# Side-chain swaps in a minibinder against a Photobacterium kishitanii pseudopilin

Target, GspH/FimT family pseudopilin: MAALKGLFIATKSEAVMRNKEVYLHTVGLTDTATFTDDWCVIATTEPTANSCTTNNNTLYIVDGHSFTGLNIKRHQDYSTIKIDSMNGHPKFNAGEGVIDWLTFEKESGKAVTMQMHMFGRLYR

Starting minibinder, 68 residues: SDEDEKIVAKLIKVLEKGGESEVRKIAKKKFSKKKLKRLHKAILKRFRENESIVPAEVLQVLFELAYD

Structure prediction before any mutation:
């Protein structure tokens, strides 16, 4: 959880510092909770990403292998989130101020949802 | 700069003892907006070099005070 918060805040910082939009991708996740550690959250300068392999456009990555033993899903509409260059805010569809970005379910059945707010905060 | 790096290190120690709220209180009281932008740049440079040595909470506080 801390690593994802750090990645999110650093990605916002990069957008503002570079004065250029950047992109936050999930790779290897769907909107269905899946028992997998073969995924990543990757921040890049490109609007699309289909691999967890880093390249010259990669800013930061969090590897799913740090989250073993969990069922994981992402929000159905947000495999990629654009981060605005002016204030580092994520861009959501019209009328959305908060999204349930990532949901983690433990073997115990307890679930944790990381909510992303339009003013650039990540809550659990 | 060396001064900015030392201040960042001190804020990380403040987090360890007093948490995010104490970091925010000290940083808001002690530093101008211009200085906060410099400190944010310094801590982001540390994060780029090694993510594990930078607590996300200090980066967040400095970002928010500098740019929000």
């Amino acid at each position: 959880m801390a690593a994802l918060k750090g990645l999110f805040i650093a990605t916002k910082s990069e957008a503002v510092m570079r004065n250029k939009e950047v992109y936050l991708h999930t790779v290897g996740l769907t909107d269905t909770a899946t028992f997998t550690d073969d995924w990543c959250v990757i921040a890049t300068t490109e609007p699309t990403a289909n691999s967890c392999t880093t390249n010259n456009n990669t800013l930061y990555i969090v590897d799913g292998h740090s989250f073993t033993g969990l069922n994981i899903k992402r929000h159905q509409d947000y495999s990629t989130i654009k981060i605005d260059s002016m204030n580092g805010h994520p861009k959501f569809n019209a009328g959305e101020g908060v999204i349930d970005w990532l949901t983690f379910e433990k073997e115990s059945g307890k679930a944790v949802t990381m909510q992303m707010h339009m003013f650039g905060r990540l809550y659990r | 700069s060396d001064e900015d790096e030392k201040i960042v290190a001190k804020l990380i120690k403040v987090l360890e003892k007093g948490g995010e709220s104490e970091v925010r209180k000290i940083a808001k009281k002690k530093f101008s907006k211009k200085k906060l932008k410099r400190l944010h740049k310094a801590i982001l440079k540390r994060f780029r070099e090694n993510e594990s040595i930078v607590p996300a909470e200090v980066l967040q506080v400095l970002f928010e005070l500098a740019y929000d």

The site lay mainly along a target helix running through A2 to R18, with strand residues Y60 and R121 nearby. Binder helix 3 met it through H40, K41, L44, F47 and R48, and helix 4 through L59, Q60, F63, E64 and Y67. All structures and binding outcomes here were computed, and none was measured experimentally.

Each variant was built on, and compared with, the best design so far, called the working design. All swaps were in the binder.

## L59->V

Predicted affinity fell sharply with L59->V. The helix 4 leucine had rested against target I9 and A10, whereas the variant could not be placed reliably. Valine is shorter and less suited to helices, so it may have left a hydrophobic gap.

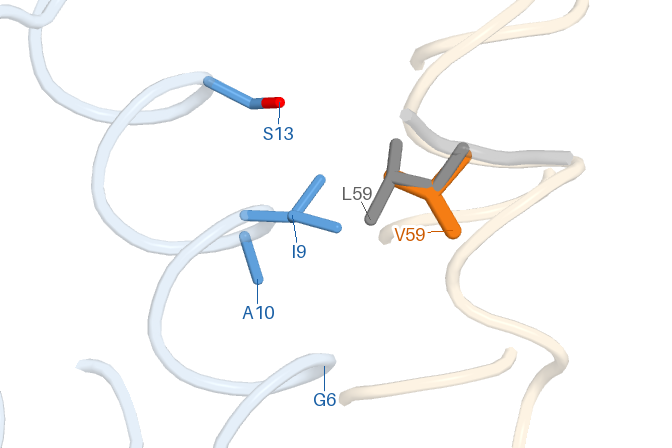
L59->V near target I9 and A10, with the old side chain gray, the new one orange and target residues blue. Throughout, dashed lines are the polar contacts of just the one model drawn; the discussion ignores those that don't recur across predictions.

## H40->V + Q60->L

H40->V + Q60->L made the modelled interaction much weaker, with no dependable binding geometry. Binder H40 had hydrogen-bonded to target S13 and touched M17, while Q60 lay against target I9. Valine cannot supply that hydrogen bond, although either swap could have been responsible.

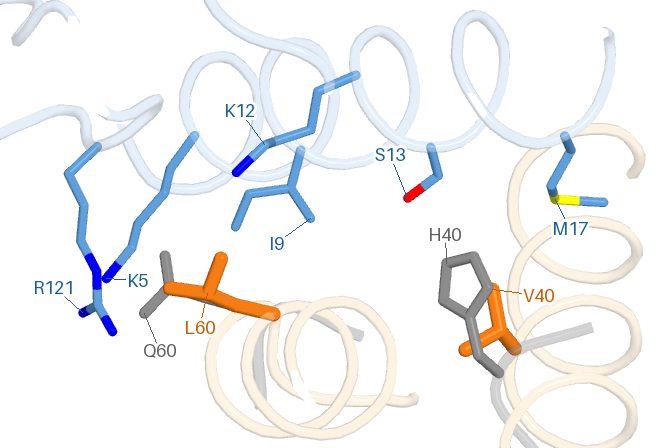
H40->V + Q60->L with target I9, S13 and M17.

## F47->Y + A56->E + F63->Y + D68->L

F47->Y + A56->E + F63->Y + D68->L underperformed badly in silico, leaving the pose uncertain. Binder F47 had covered target G6, A10 and Y60, and F63 had covered K12, S13 and V16. Binder A56 had grazed the target helix near G6, and D68 had grazed target N87. A charged glutamate may have crowded the space at position 56, but its effect was not isolated.

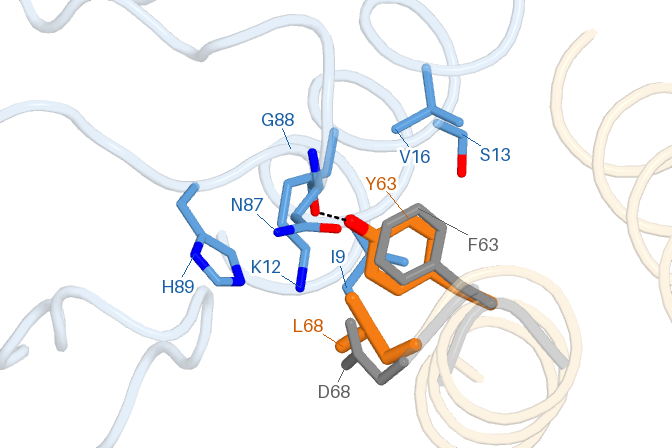
F63->Y + D68->L near target K12, S13, V16 and N87.

## R48->L + E51->L + Q60->V + F63->T

Predicted affinity was far lower for R48->L + E51->L + Q60->V + F63->T, and no convincing complex emerged. Leucine could not reproduce the salt bridge from binder R48 to target E14. Helix 4 also received smaller, beta-branched residues facing target I9 and V16, plausibly thinning the packing.

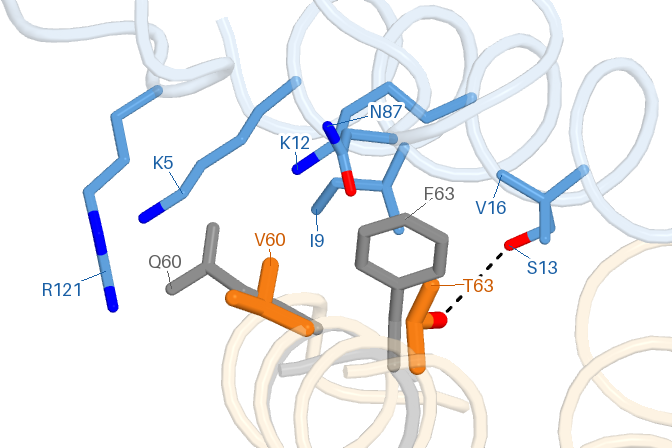
Q60->V + F63->T with target I9, K12, S13 and V16.

## R48->T + E51->F + F63->L + E64->K

With R48->T + E51->F + F63->L + E64->K, the modelled interaction weakened greatly and its geometry was unresolved. The swaps removed the binder's salt-bridge partners for target E14 and R121, and put a positive lysine where E64 had faced R121. Poorer charge matching was a likely contributor.

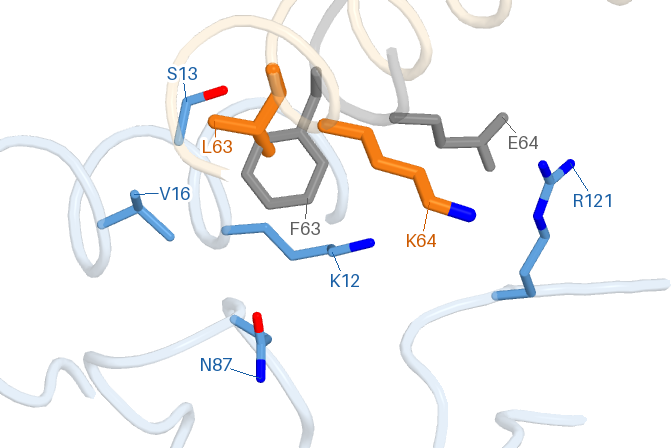
F63->L + E64->K near target V16 and R121.

## F47->H + E51->N + F63->L + E64->Q

F47->H + E51->N + F63->L + E64->Q lowered predicted affinity. Binder H47 and L63 kept the phenylalanines' contacts, and Q60 gained a hydrogen bond to target K12. However, neutral Q64 only brushed target R121, and loop residue N51 made no lasting contact. The missing salt bridge or the more polar ring at 47 may have outweighed the gain.

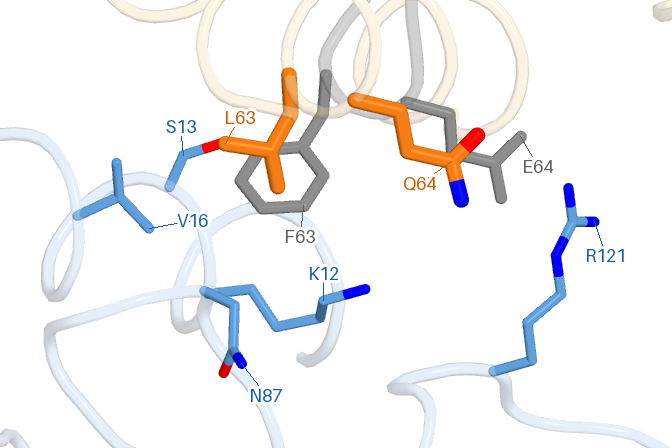
F63->L + E64->Q with target K12, S13, V16 and R121.

## L59->G

L59->G caused a large drop in predicted affinity, and the binder found no reliable placement. Glycine offered no side chain to target I9 and A10 and probably loosened helix 4 as well.

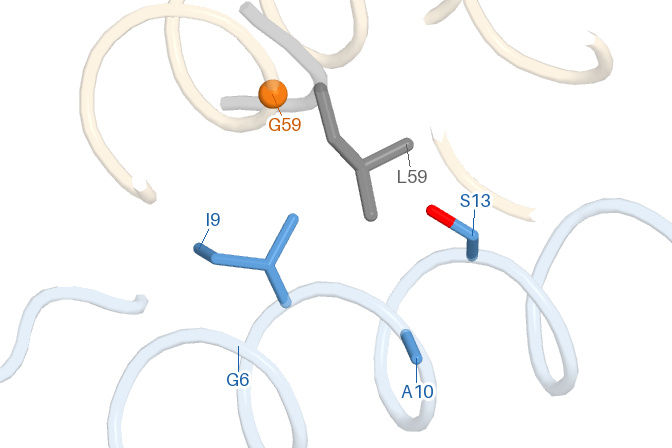
L59->G facing target G6, I9, A10 and S13.

## L44->P

The modelled interaction became far weaker with L44->P. The leucine had reached from helix 3 to target A10, S13 and M17, but the variant's pose was indeterminate. Proline lacks the backbone NH that a helix needs, so it likely disturbed the helix as well as the packing.

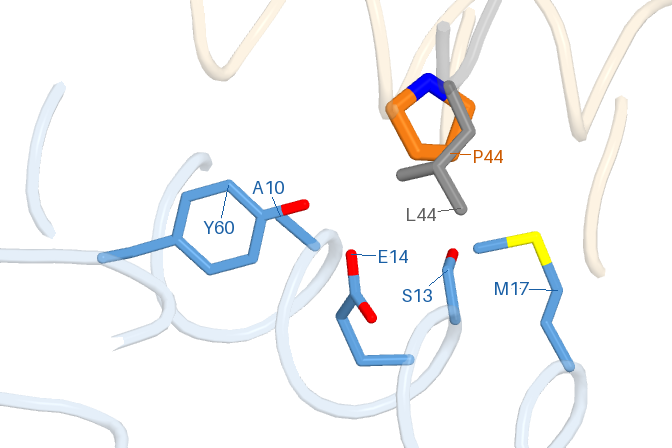
L44->P beside target A10, S13 and M17.

## A9->S + E51->Q + S52->G + P55->A

Predicted affinity rose with A9->S + E51->Q + S52->G + P55->A, and this variant became the working design. Binder E51 had scarcely reached target Y60 and I61, whereas Q51 lay against Y60 and hydrogen-bonded to the I61 backbone. The other swapped positions made no persistent target contact before or after. The neutral amide may have helped, as may changes in backbone flexibility around the loop.

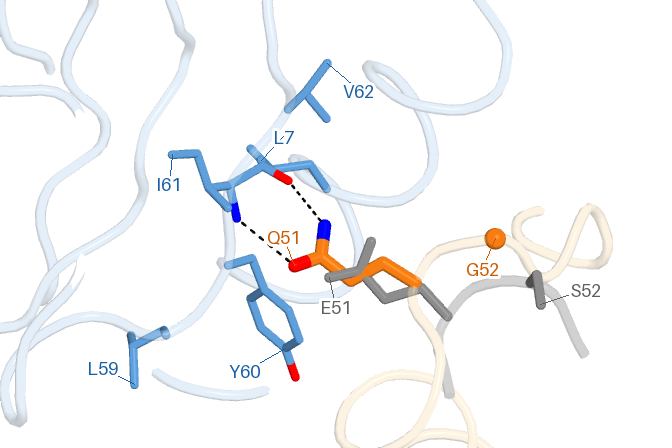
E51->Q + S52->G near target Y60 and I61.

## H40->F + L44->Y + Q51->A + Q60->D

H40->F + L44->Y + Q51->A + Q60->D gave much lower predicted affinity and no trustworthy pose. The binder side chains that had hydrogen-bonded to target S13 and I61 were gone. Tyrosine added bulk near target M17, and aspartate brought charge beside hydrophobic target I9. Any of these could have contributed.

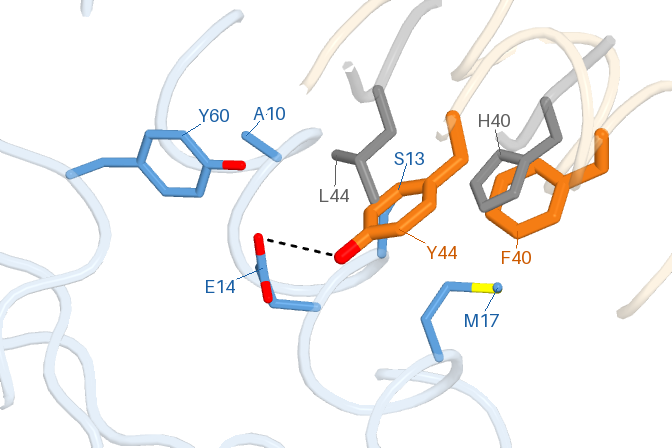
H40->F + L44->Y with target A10, S13 and M17.

## L59->P

L59->P underperformed by a wide margin in silico, without a well-defined complex. Proline probably distorted helix 4 and, like valine and glycine, could not match leucine's reach toward target I9 and A10.

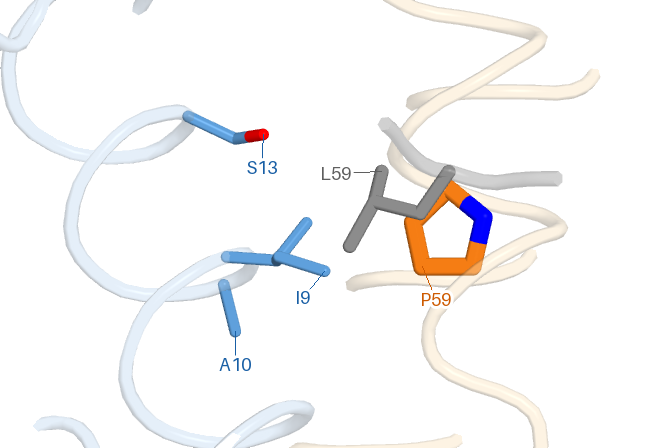
L59->P opposite target I9, A10 and S13.

## E57->S

Predicted affinity was essentially unchanged by E57->S, so the working design kept its glutamate. A salt bridge from this helix 4 position to target K5 became a hydrogen bond, suggesting that a neutral polar partner sufficed.

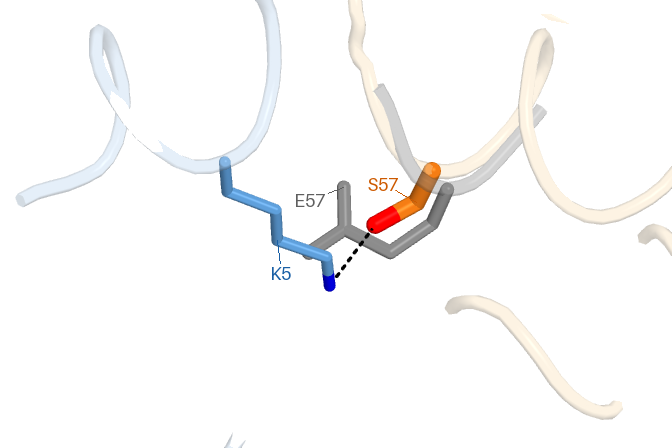
E57->S next to target K5.

## R48->Y + E57->L

R48->Y + E57->L weakened the modelled interaction substantially. Binder Y48 lay against target Y60 instead of pairing with E14, and binder Q51 lost its packing on Y60. Binder L57 hardly reached target K5. Since serine had shown the charge at 57 to be dispensable, the loss at 48 was the likelier cause, although leucine at 57 could not hydrogen-bond either.

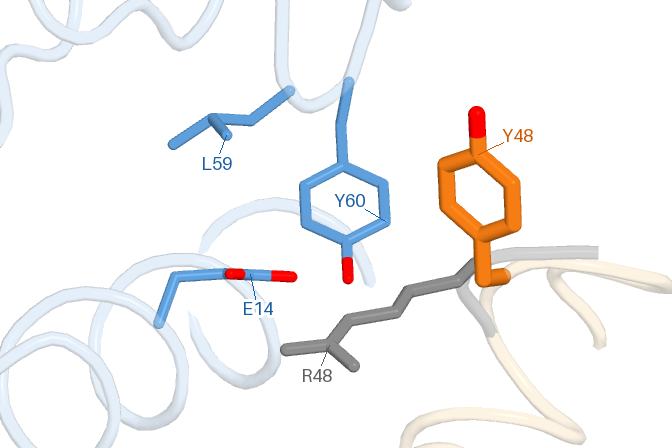
R48->Y with target E14 and Y60.

## Q51->P

Q51->P outperformed the working design in silico and replaced it. The proline gave up the contacts with target Y60 and I61 and made no stable ones of its own. Elsewhere, binder I53 gained packing on target K5 and binder Q60 on target R121, while binder L44 left target A10. Proline may have stiffened the loop and reseated the neighbouring helices, an indirect benefit that its own contacts could not explain.

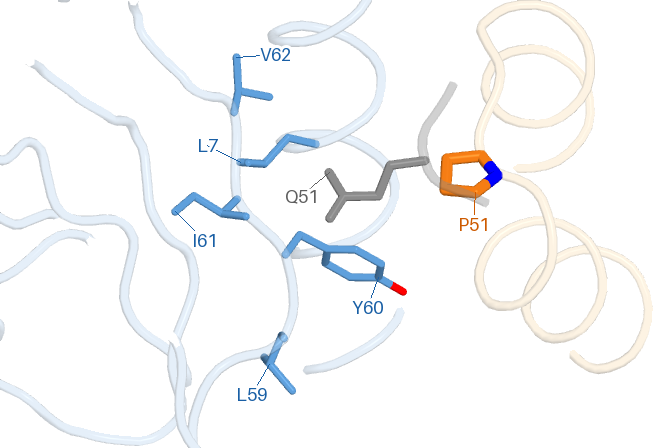
Q51->P near target Y60 and I61.

## H40->D + E57->Q + Q60->M + E64->Q

Predicted affinity dropped steeply for H40->D + E57->Q + Q60->M + E64->Q, whose placement was uncertain. The binder's acidic partners for target K5 and R121 at 57 and 64 were neutralised, and the residue facing target I9 lost its amide. A charged aspartate also seemed a poor substitute for the histidine ring against target M17.

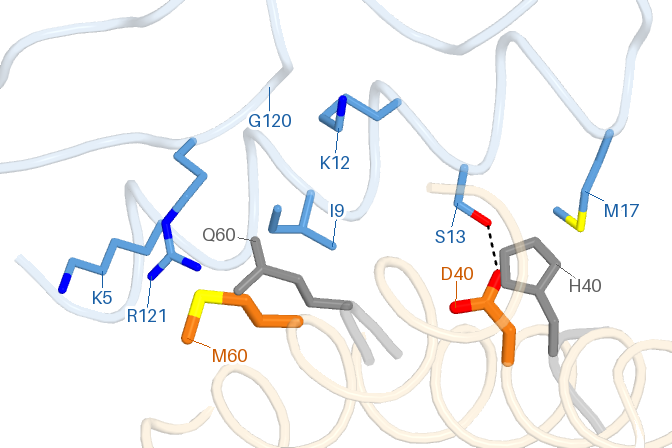
H40->D + Q60->M with target I9, S13, M17 and R121.

## E20->D + F47->T + R48->V + L59->A

E20->D + F47->T + R48->V + L59->A left the modelled interaction far weaker, with no secure pose. Binder E20 and R48 had formed salt bridges with target R121 and E14, while F47 and L59 had flanked target A10. Every replacement was smaller, so packing and charge pairing probably suffered together.

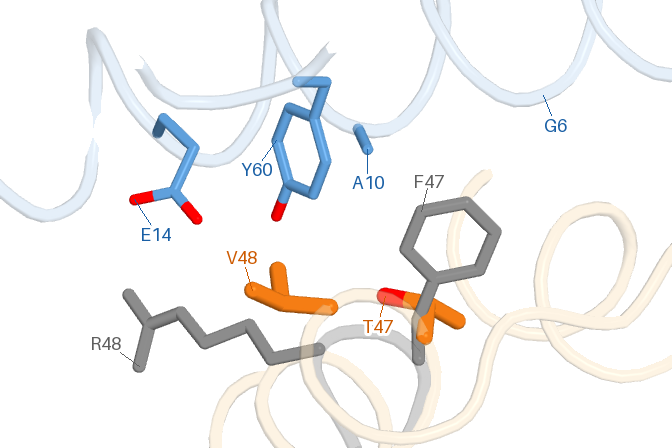
F47->T + R48->V, laid onto the earlier design's pose, with target G6, A10, E14 and Y60.

## H40->F + L59->Q

H40->F + L59->Q reduced predicted affinity greatly. Binder F40 still touched target S13 but lost the hydrogen bond and the M17 contact. Of the leucine's partners, target I9, A10 and S13, the polar Q59 kept only I9, and binder L44 lost contact with target E14. Both helices appeared to fit less closely.

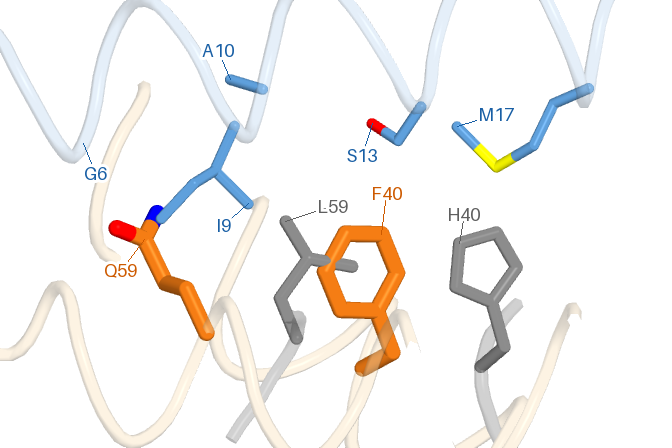
H40->F + L59->Q with target I9, A10, S13 and M17.

## F47->Y + F63->L

The modelled interaction grew stronger with F47->Y + F63->L, and both swaps were kept. Binder Y47 preserved the packing on target G6, A10 and Y60 and added a hydrogen bond to the G6 backbone, a natural role for its hydroxyl. Binder L63 covered target K12 as well as S13 and V16, which F63 had touched in the working design. Neither swap was tested alone, and each had appeared in losing combinations, where the accompanying swaps or the earlier loop may have masked a benefit.

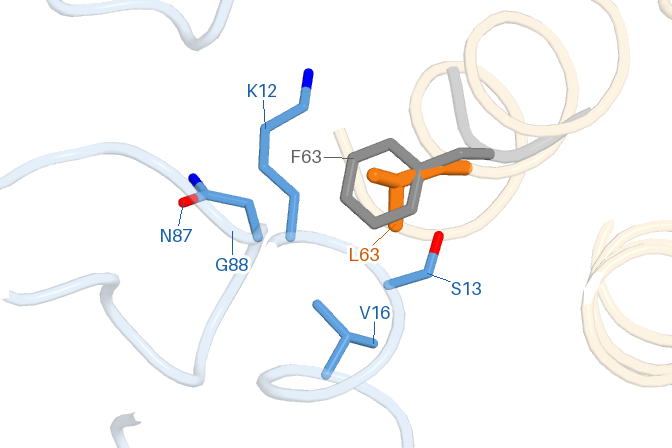
F63->L against target K12, S13 and V16.

## The resulting design

The last variant was the best overall, with a confidently modelled interface and far higher predicted affinity than the start. It carried A9->S + F47->Y + E51->P + S52->G + P55->A + F63->L.

Final sequence: SDEDEKIVSKLIKVLEKGGESEVRKIAKKKFSKKKLKRLHKAILKRYRENPGIVAAEVLQVLLELAYD

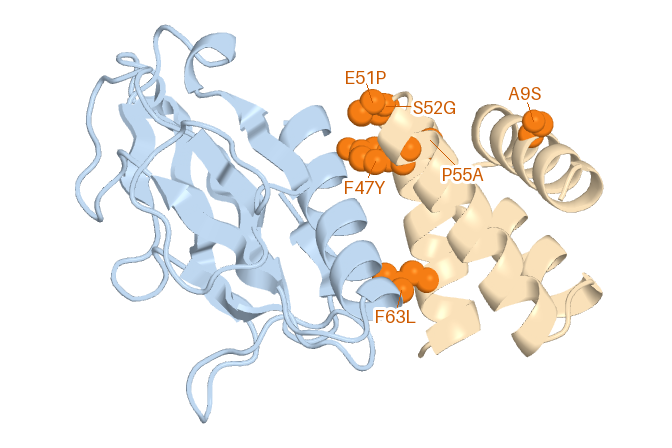
The whole final complex, with the target pale blue, the binder pale orange and side chains that differ from the start as orange spheres.

## What the predictions favored

The predictions favored hydrophobic side chains on intact helices along the target's I9, A10, S13 and M17 face. Binder L59 had the firmest support, since valine, glycine and proline each caused a large predicted loss alone. Binder L44 likewise did not tolerate proline. The best design paired tyrosine at 47, reaching the target G6 backbone, with leucine at 63 over target V16.

Around this core, the models favored binder H40 hydrogen-bonding to target S13, Q60 meeting target I9 and K12, R48 pairing with target E14, and E20 and E64 pairing with target R121. Every variant that altered these lost predicted affinity, though always with several swaps at once. Binder position 57 accepted glutamate or serine beside target K5, and loop position 51 did best with proline despite making no steady contact.

The changes to avoid, on these predictions, were prolines at 44 or 59, small or polar replacements at 59, and combinations that stripped the partners of target S13, E14 or R121.